User: The site on FAD:protein FMN transferase from Mycobacteriales mixes exposed hydrophobic side chains with charged ones, including several arginines. How does a 64-residue minibinder cover the greasy parts while satisfying the charges?

Target: MKYGVHMSSFVIVVTPAEKELREFTSVDELPARVRADLEALCDEVSERFPEAEAIGETGALCSRPEIDGVGVVIRPEVITRPLVVNAVMRYAASRQLRVTSPELGLVADPRERIDVDVHRRPTMVGAGIADHAVRGRPRGTLPWVTRELLGQLIGKLLIDGDRLELEVDGERCFRFERSGDCLLIQAKDGPDVPVCRRTVPVDAADAAADAGWAWARCDQGWAEFLPRDARTDEVIAPSAGGDPATGGRDSATAA

Starting binder: LKELVKELMNGMEMYDNVEDLKEILSKLERQYEKFKNVKGKEEIVKAIEILIKAAKELIKRKEQ

Predicted starting complex, target first:
Amino acid sequence: MKYGVHMSSFVIVVTPAEKELREFTSVDELPARVRADLEALCDEVSERFPEAEAIGETGALCSRPEIDGVGVVIRPEVITRPLVVNAVMRYAASRQLRVTSPELGLVADPRERIDVDVHRRPTMVGAGIADHAVRGRPRGTLPWVTRELLGQLIGKLLIDGDRLELEVDGERCFRFERSGDCLLIQAKDGPDVPVCRRTVPVDAADAAADAGWAWARCDQGWAEFLPRDARTDEVIAPSAGGDPATGGRDSATAA
Amino acid sequence: LKELVKELMNGMEMYDNVEDLKEILSKLERQYEKFKNVKGKEEIVKAIEILIKAAKELIKRKEQ
């Protein structure tokens, strides 16, 4: 019957954020504004990510976006999935649309969001390039988080050097880094504020998420969410003097 | 084209499992073979080479 072409199973599904609206079976049952927003999403994604214009002759999408039930189903090619997710999340934020992708572990309801630039920086070839790209106005891979999404992203820090950074206005940031069985936390709350450092065990990932979430809400008490025995990581040697005089020293720099 | 390459490289950092990265690499290698001898496609081939290198580095790192 079919021509035998196997489409990618990866999907992004965009539905109304309100649970009651997701219980309908067709967009025809939705409020006119919500239906219009979903229909316009199909057009905007098709216009921005045509099937033929990504790298070479392979398009950015496996198929055209389509409405299914009360949602829009988008099937990006594997290399463009994060770009499409970013664009869809930006579209959804002001329109009360929920974005999901089981394959990325993404569940994002924009009604509970905080706008931040999300980065997973940089473990790629040419680390100096990443330092250049941060200067000025760094682009986030994701445009916002919720508490639930932040927890999911922290849960993806699996091997040494995996990083997640939340950035606001190019001047405030909150970074998580996997190091062995620990998460290293670094917070910069402003241009003239010293970096605050904490180390927590990975089994305290929920507390780390609570701390990052509090930080994103500008709660200066974010460190109070961490385990009572979270260690201050004051950096190594007493040499250059960027370190506080406390007893919280780590082993030598990995450099 | 350079901006798109940077965005794609940054996007690869969001993948959770190495099998997705390997799928990316496989598709890029097929695209490379398709275009490597095509007149007028030299910039696209250079972009693909950069992305292949990045994918290989990420795969290597995640398989440590």

Advisor: Its first two helices cover target Val78, Ile79, Pro82 and Leu83, while acidic residues meet nearby arginines. All structures and binding effects here are computed, not measured. Each variant's swaps are made in the best binder so far, the baseline.

User: What do G11W, E13L and F35Q do?

Advisor: Gly11 grazes target Pro82, Glu13 hydrogen-bonds with target Arg120 and Thr123, and Phe35 rests on target Gly56 and Glu57. The variant underperforms in silico, with no reliable pose. Tryptophan may be too bulky for glycine's place, though any of the swaps could be responsible.

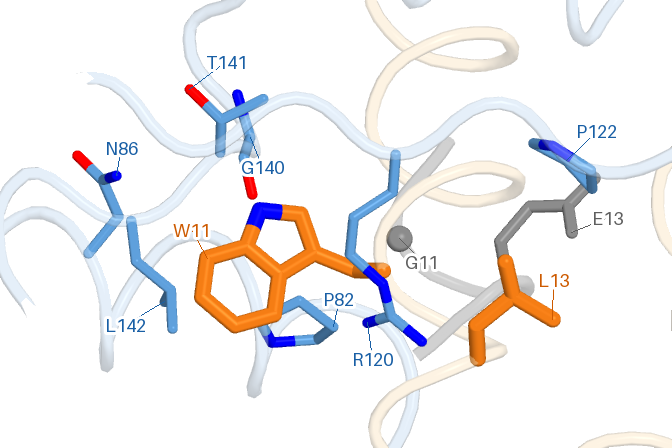
E13L and G11W near target Pro82 and Arg120, with old side chains gray, new ones orange and target residues blue. Throughout, dashed lines are the polar contacts of just the one model drawn; a bond that most other predictions lack is treated as absent in the text.

User: What about D20H with I24V?

Advisor: On helix 2, Asp20 forms a salt bridge with target Arg81, and Ile24 covers target Val78 and Ile79. Predicted binding is weaker. The placement is uncertain, but losing a charge pair and trimming a hydrophobic contact are both plausible costs.

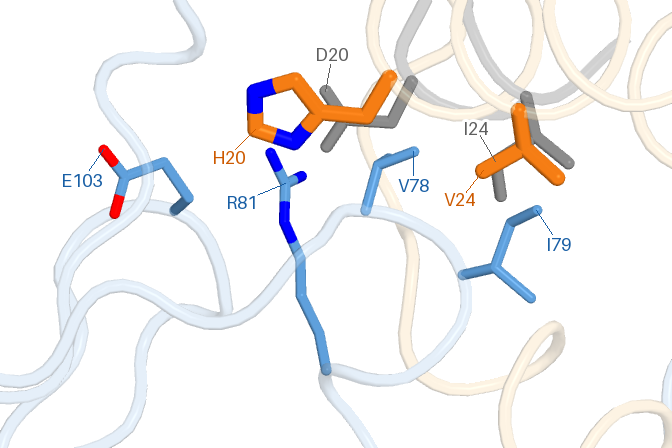
D20H and I24V beside target Val78, Ile79 and Arg81.

User: And E7D, D16H and E23D?

Advisor: Glu7 touches target Leu83 and pairs with Arg139, the loop residue Asp16 bridges target Arg120 and Lys156, and Glu23 lies against target Val78. This combination is expected to reduce affinity. No dependable pose emerges, though removing the acid between two positive residues may contribute.

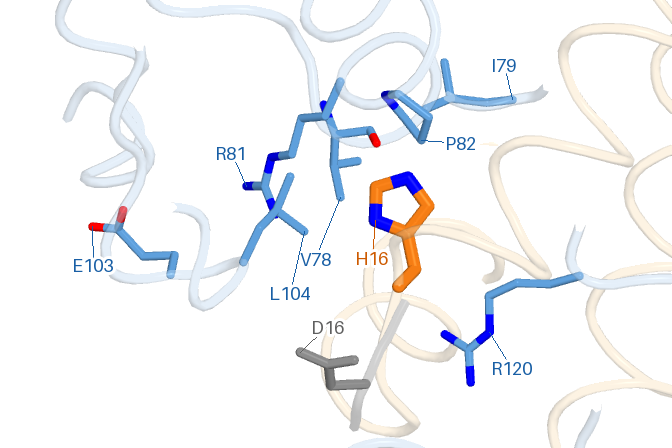
D16H overlaid on the baseline pose, near target Arg81 and Arg120.

User: How does G11L with E23H fare?

Advisor: Gly11 sits just within reach of target Pro82, and Glu23 contacts target Val78. The variant is expected to be a much weaker binder and has no settled placement. Position 11 may lack room for a large side chain, but the histidine's effect cannot be separated.

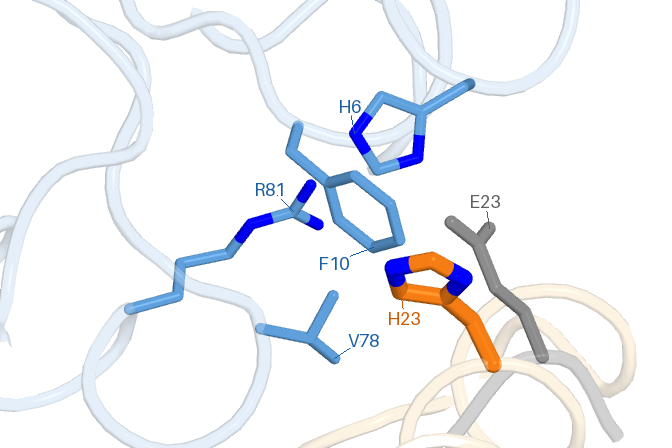
E23H near target Val78 and Arg81.

User: What happens with K2E, N10E and M12W?

Advisor: On helix 1, Lys2 and Met12 have no lasting target contact, while Asn10 brushes target Arg139 and Thr141. This variant outperforms in silico and becomes the baseline.

Trp12 lies against target Pro82 and hydrogen-bonds to the Ile79 backbone, Glu10 meets target Arg121, and Glu2 stays free. The binder shifts: Leu4 gains target Leu83, Leu8 leaves target Ile55 and Ile79, and Tyr15 loses its hydrogen bond to target Val78. An indole offers both a broad nonpolar face and an NH donor, which may suit this patch, although no swap is isolated.

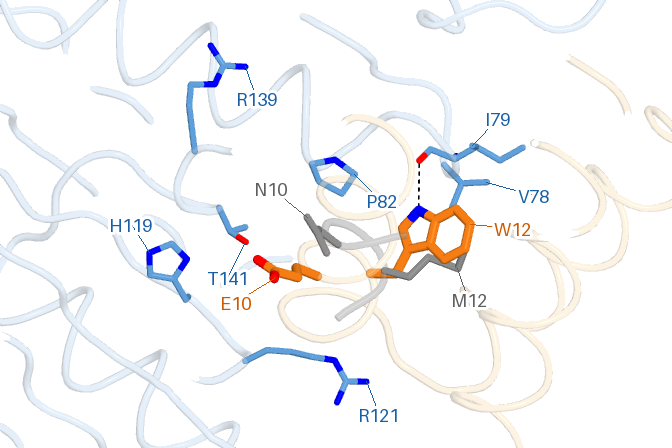
N10E and M12W with target Ile79, Pro82 and Arg121.

User: What of Y15L and D16Y in the loop?

Advisor: Tyr15 now touches target Pro82, Val85, Leu104 and Thr141, and Asp16 pairs with target Arg81. Predicted binding is about the same, so the baseline stays. Leu15 keeps target Pro82 and Leu104, while Tyr16 hydrogen-bonds to target Arg81 and the Val78 backbone. Binder Asp20 loses its salt bridge, so gains and losses may cancel.

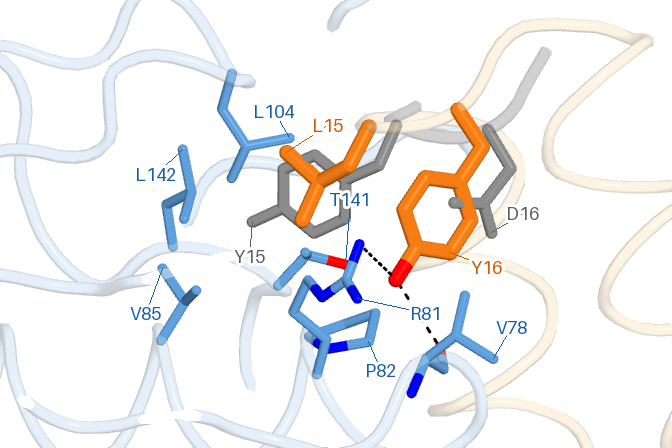
Y15L and D16Y among target Val78, Arg81, Pro82 and Leu104.

User: And L4G, L8V and E13S?

Advisor: Both leucines contact target Leu83. Glu13 engages target Arg120 and Arg121, though it sits near the like charge of target Asp162. The variant underperforms badly in silico, without a trustworthy pose. Smaller side chains probably uncover hydrophobic surface, and glycine may loosen helix 1.

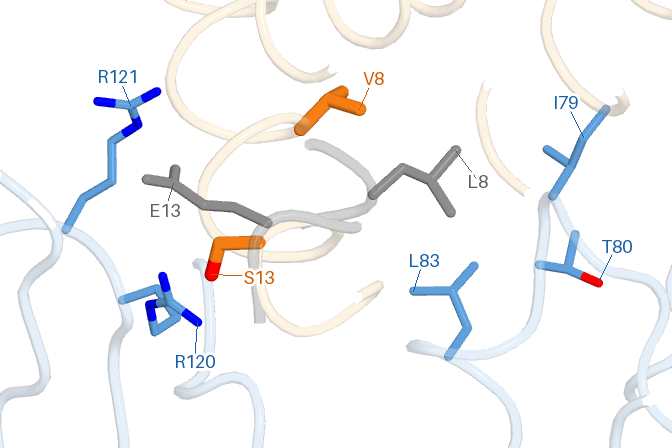
E13S and L8V overlaid on the baseline pose, with target Leu83, Arg120 and Arg121.

User: What do M9K and E57R change?

Advisor: Neither Met9 nor the binder's own Glu57 steadily touches the target. The pair is expected to enhance affinity and is carried forward. Lys9 and Arg57 make no steady contact either. Binder Leu8 regains target Ile79, but the contacts offer no direct explanation.

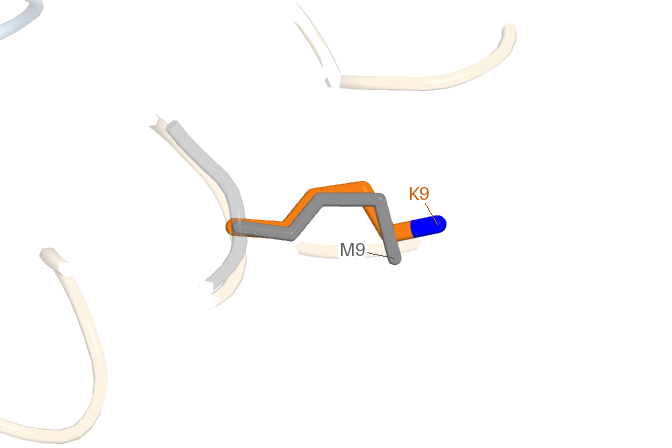
M9K, with no target residue close enough to draw.

User: How about L1H with L28V?

Advisor: Leu1 only skims target Ile55, while Leu28 on helix 2 presses against target Ile79. Predicted binding is far weaker, and the pose is unresolved. Valine is shorter and less suited to helices, so it may fail to maintain that packing.

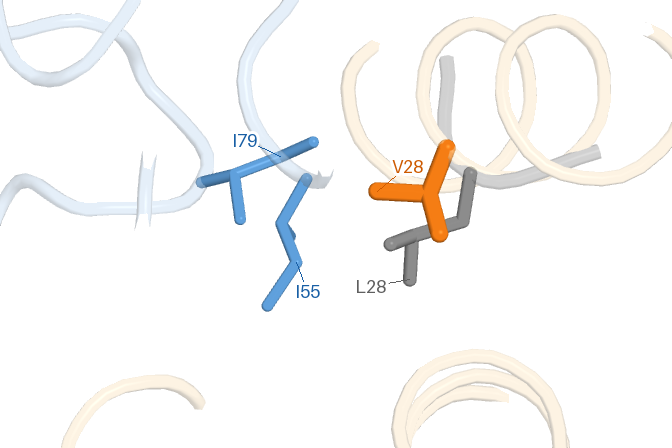
L28V overlaid on the baseline pose, beside target Ile55 and Ile79.

User: And E3V, L8I and R30T?

Advisor: Of these, only Leu8 has steady partners, target Ile79 and Leu83. The variant is expected to be a weaker binder. Ile8 keeps both and adds target Ile55 and Thr80, while Val3 and Thr30 stay free, so contacts do not explain the result. All three new residues are beta-branched, which may destabilize the helices.

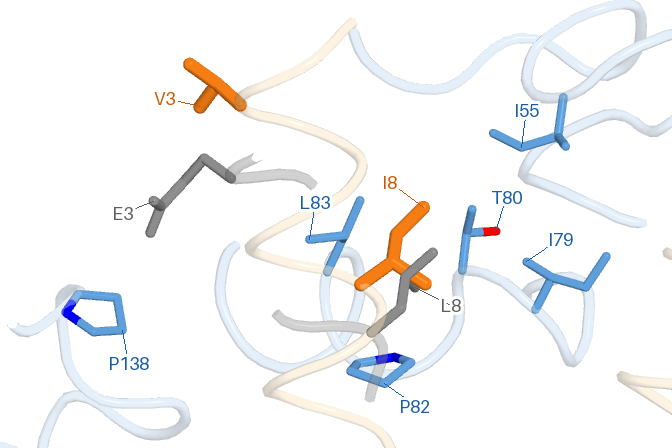
L8I and E3V with target Ile55, Ile79, Thr80 and Leu83.

User: What comes of K9M, E10N and E19D?

Advisor: Lys9 and Glu19 lack steady partners, and Glu10 now only brushes target His119, Arg120, Arg121 and Thr141. The variant underperforms in silico. Met9 grazes target Pro122, Asn10 rests on target Arg120 and Arg121, and Asp19 stays free. Two swaps restore starting residues, perhaps undoing earlier gains, but the contacts show no clear cause.

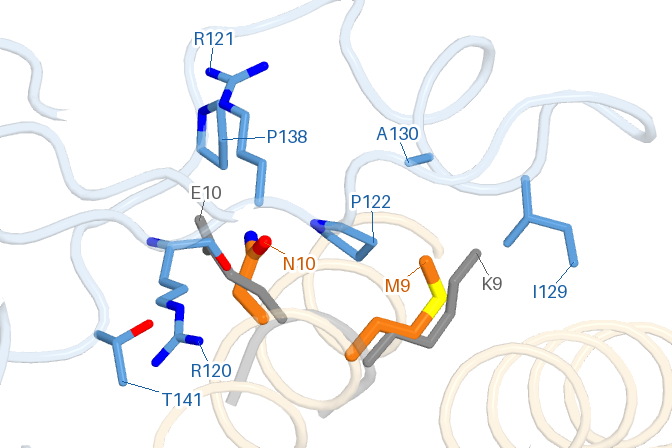
E10N and K9M near target Arg120, Arg121 and Pro122.

User: What about D20H with R61H?

Advisor: Asp20 touches target Val78 and pairs with Arg81, while Arg61 on helix 3 pairs with target Asp162. These swaps are expected to reduce affinity sharply. No reliable pose results, and mostly neutral histidine probably replaces neither salt bridge.

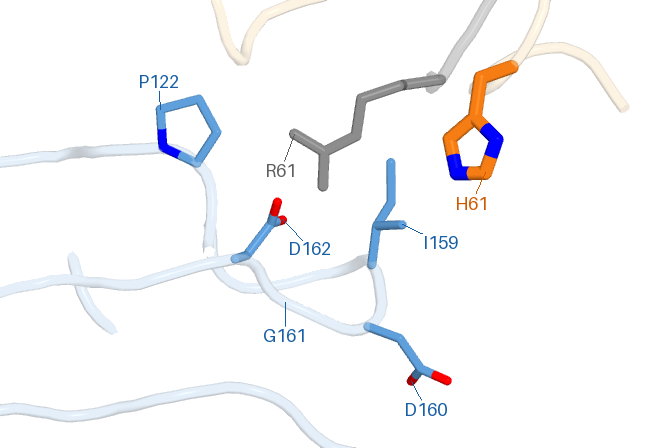
R61H overlaid on the baseline pose, near target Ile159 and Asp162.

User: And E7D, E10L and R61Y?

Advisor: Glu7 lies on target Leu83, Glu10 loosely borders target His119 and its neighbors, and Arg61 bridges to target Asp162. Predicted binding is stronger, making this the baseline.

Asp7 forms a salt bridge with target Arg139 and hydrogen-bonds to its backbone. Leu10 nestles among target His119, Arg121, Pro138 and Thr141. Tyr61 covers target Ile159 and hydrogen-bonds to Asp162, and binder Asp16 regains target Lys156. Added nonpolar packing alongside satisfied polar groups is a likely reason, with no single swap isolated.

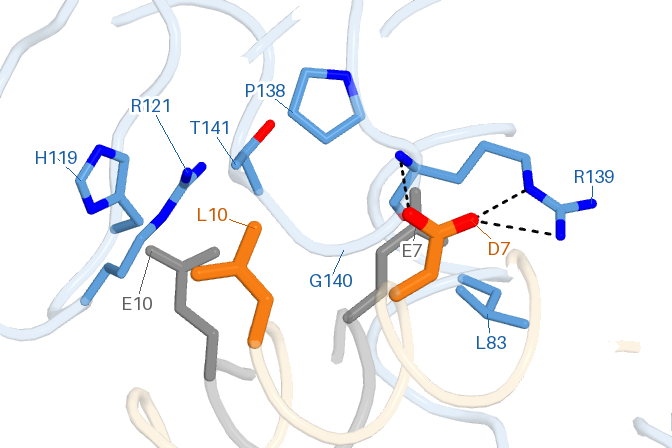
E10L and E7D among target His119, Arg121, Pro138 and Arg139.

User: How do G11I, D16K and K27W fare?

Advisor: Gly11 lightly touches target Pro82 and Gly140, and Asp16 bridges target Arg120 and Lys156. Lys27 pairs with target Glu77 while lying across Val78 and Ile79. The variant underperforms heavily in silico and cannot be placed with confidence. Lys16 may repel the target's positive residues, Trp27 gives up a charge pair, and Ile11 may crowd the interface.

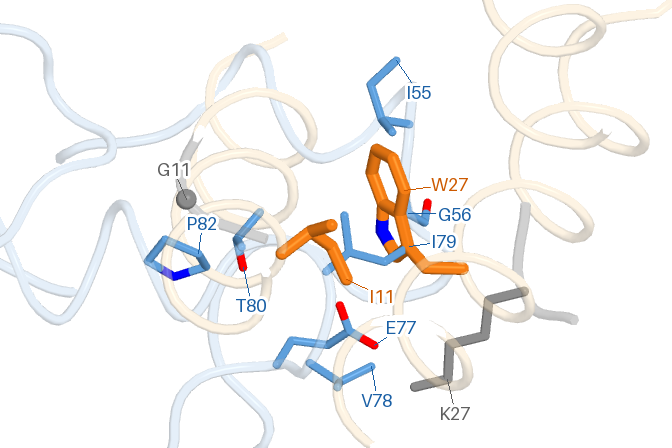
K27W and G11I overlaid on the baseline pose, with target Glu77, Ile79 and Pro82.

User: What happens with D7Q, M14W and K62N?

Advisor: Asp7 holds target Arg139, Met14 fits against target His119, Arg120 and Leu142, and Lys62 sits near the like charge of target Arg120. Predicted binding is much weaker, with no credible pose. A lost salt bridge and a rigid ring replacing flexible methionine may outweigh any relief of repulsion.

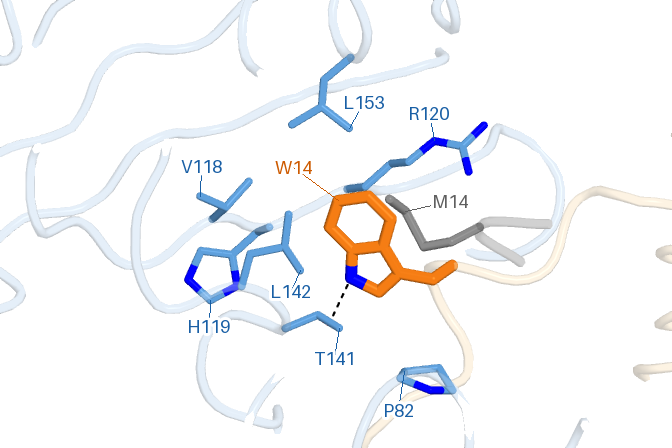
M14W among target His119, Arg120 and Leu142.

User: And L4F, D7Y and Y61N?

Advisor: Leu4 now contacts target Glu51, Asp7 pairs with target Arg139, and Tyr61 engages target Ile159 and Asp162. This is expected to be a far weaker binder. Its geometry is uncertain, but Tyr7 lacks the negative charge, and Asn61 probably covers less surface than a ring.

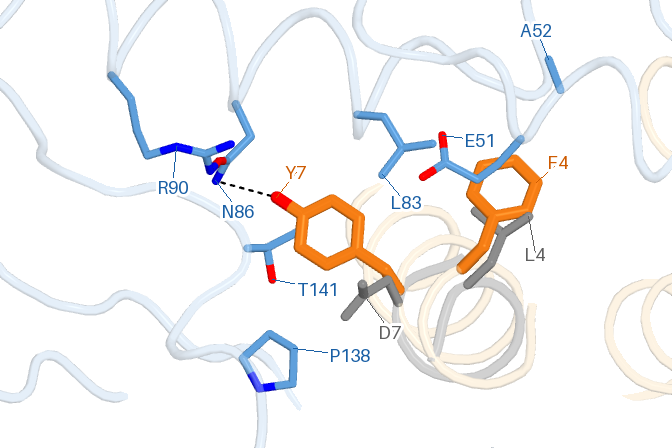
D7Y and L4F near target Glu51, Leu83 and Pro138.

User: What about W12Y, E13D and Q31R?

Advisor: Trp12 engages target Ile79 and Pro82, Glu13 leans on target Arg120, and Gln31 touches target Gly56 and Glu57, hydrogen-bonding to the former's backbone. The swaps are expected to reduce affinity greatly.

Tyr12 has no steady contact, Asp13 touches target Arg120 and Arg121, and Arg31 reaches target Ile55 and the Glu53 and Ala54 backbones. Binder Asp7 also loses its packing and backbone hydrogen bond with target Arg139. Tyrosine may be unable to reproduce the indole's fit, though the other swaps could share the blame.

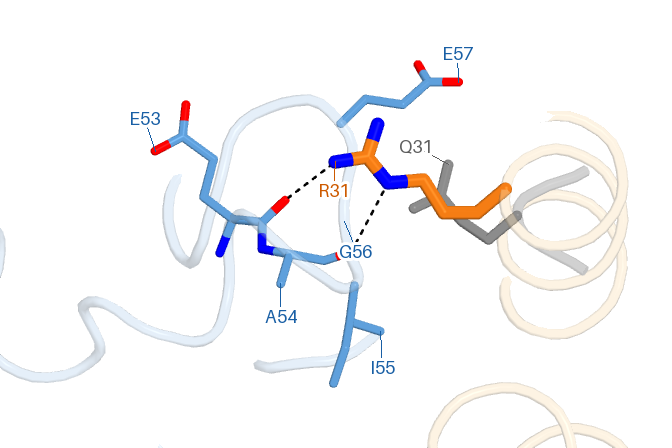
Q31R beside target Glu53, Ala54 and Ile55.

User: Which design comes out best, and what does this target want?

Advisor: The best carries K2E, E7D, M9K, N10L, M12W, E57R and R61Y. Its predicted binding is far stronger than the starting binder's, with a confidently modelled interface.

Sequence: LEELVKDLKLGWEMYDNVEDLKEILSKLERQYEKFKNVKGKEEIVKAIEILIKAAKRLIKYKEQ

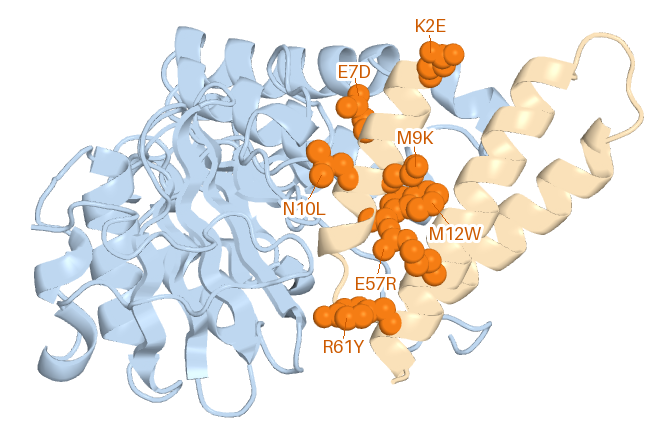
The whole complex, with the target pale blue, the binder pale orange and side chains that differ from the start as orange spheres.

The predictions favor hydrophobic cover over target Val78, Ile79, Pro82 and Leu83, supplied by binder Leu8, Trp12, Ile24 and Leu28, with the indole also bonding to the target backbone. Binder Leu10 and flexible Met14 suit the surface around target His119.

Around that center, they favor complementary charges: binder Asp7 for target Arg139, Asp20 for target Arg81, and Lys27 for target Glu77. Binder Asp16 suits target Arg120 and Lys156, although tyrosine is tolerated there alongside Y15L. At binder position 61, tyrosine offers a ring to target Ile159 and hydrogen bonding to target Asp162.

They disfavor variants that add bulk at binder positions 11 or 14, shorten the central hydrophobic side chains, remove the acid at 20 or put a positive charge at 16. Because the swaps come in groups, each of these preferences remains an inference.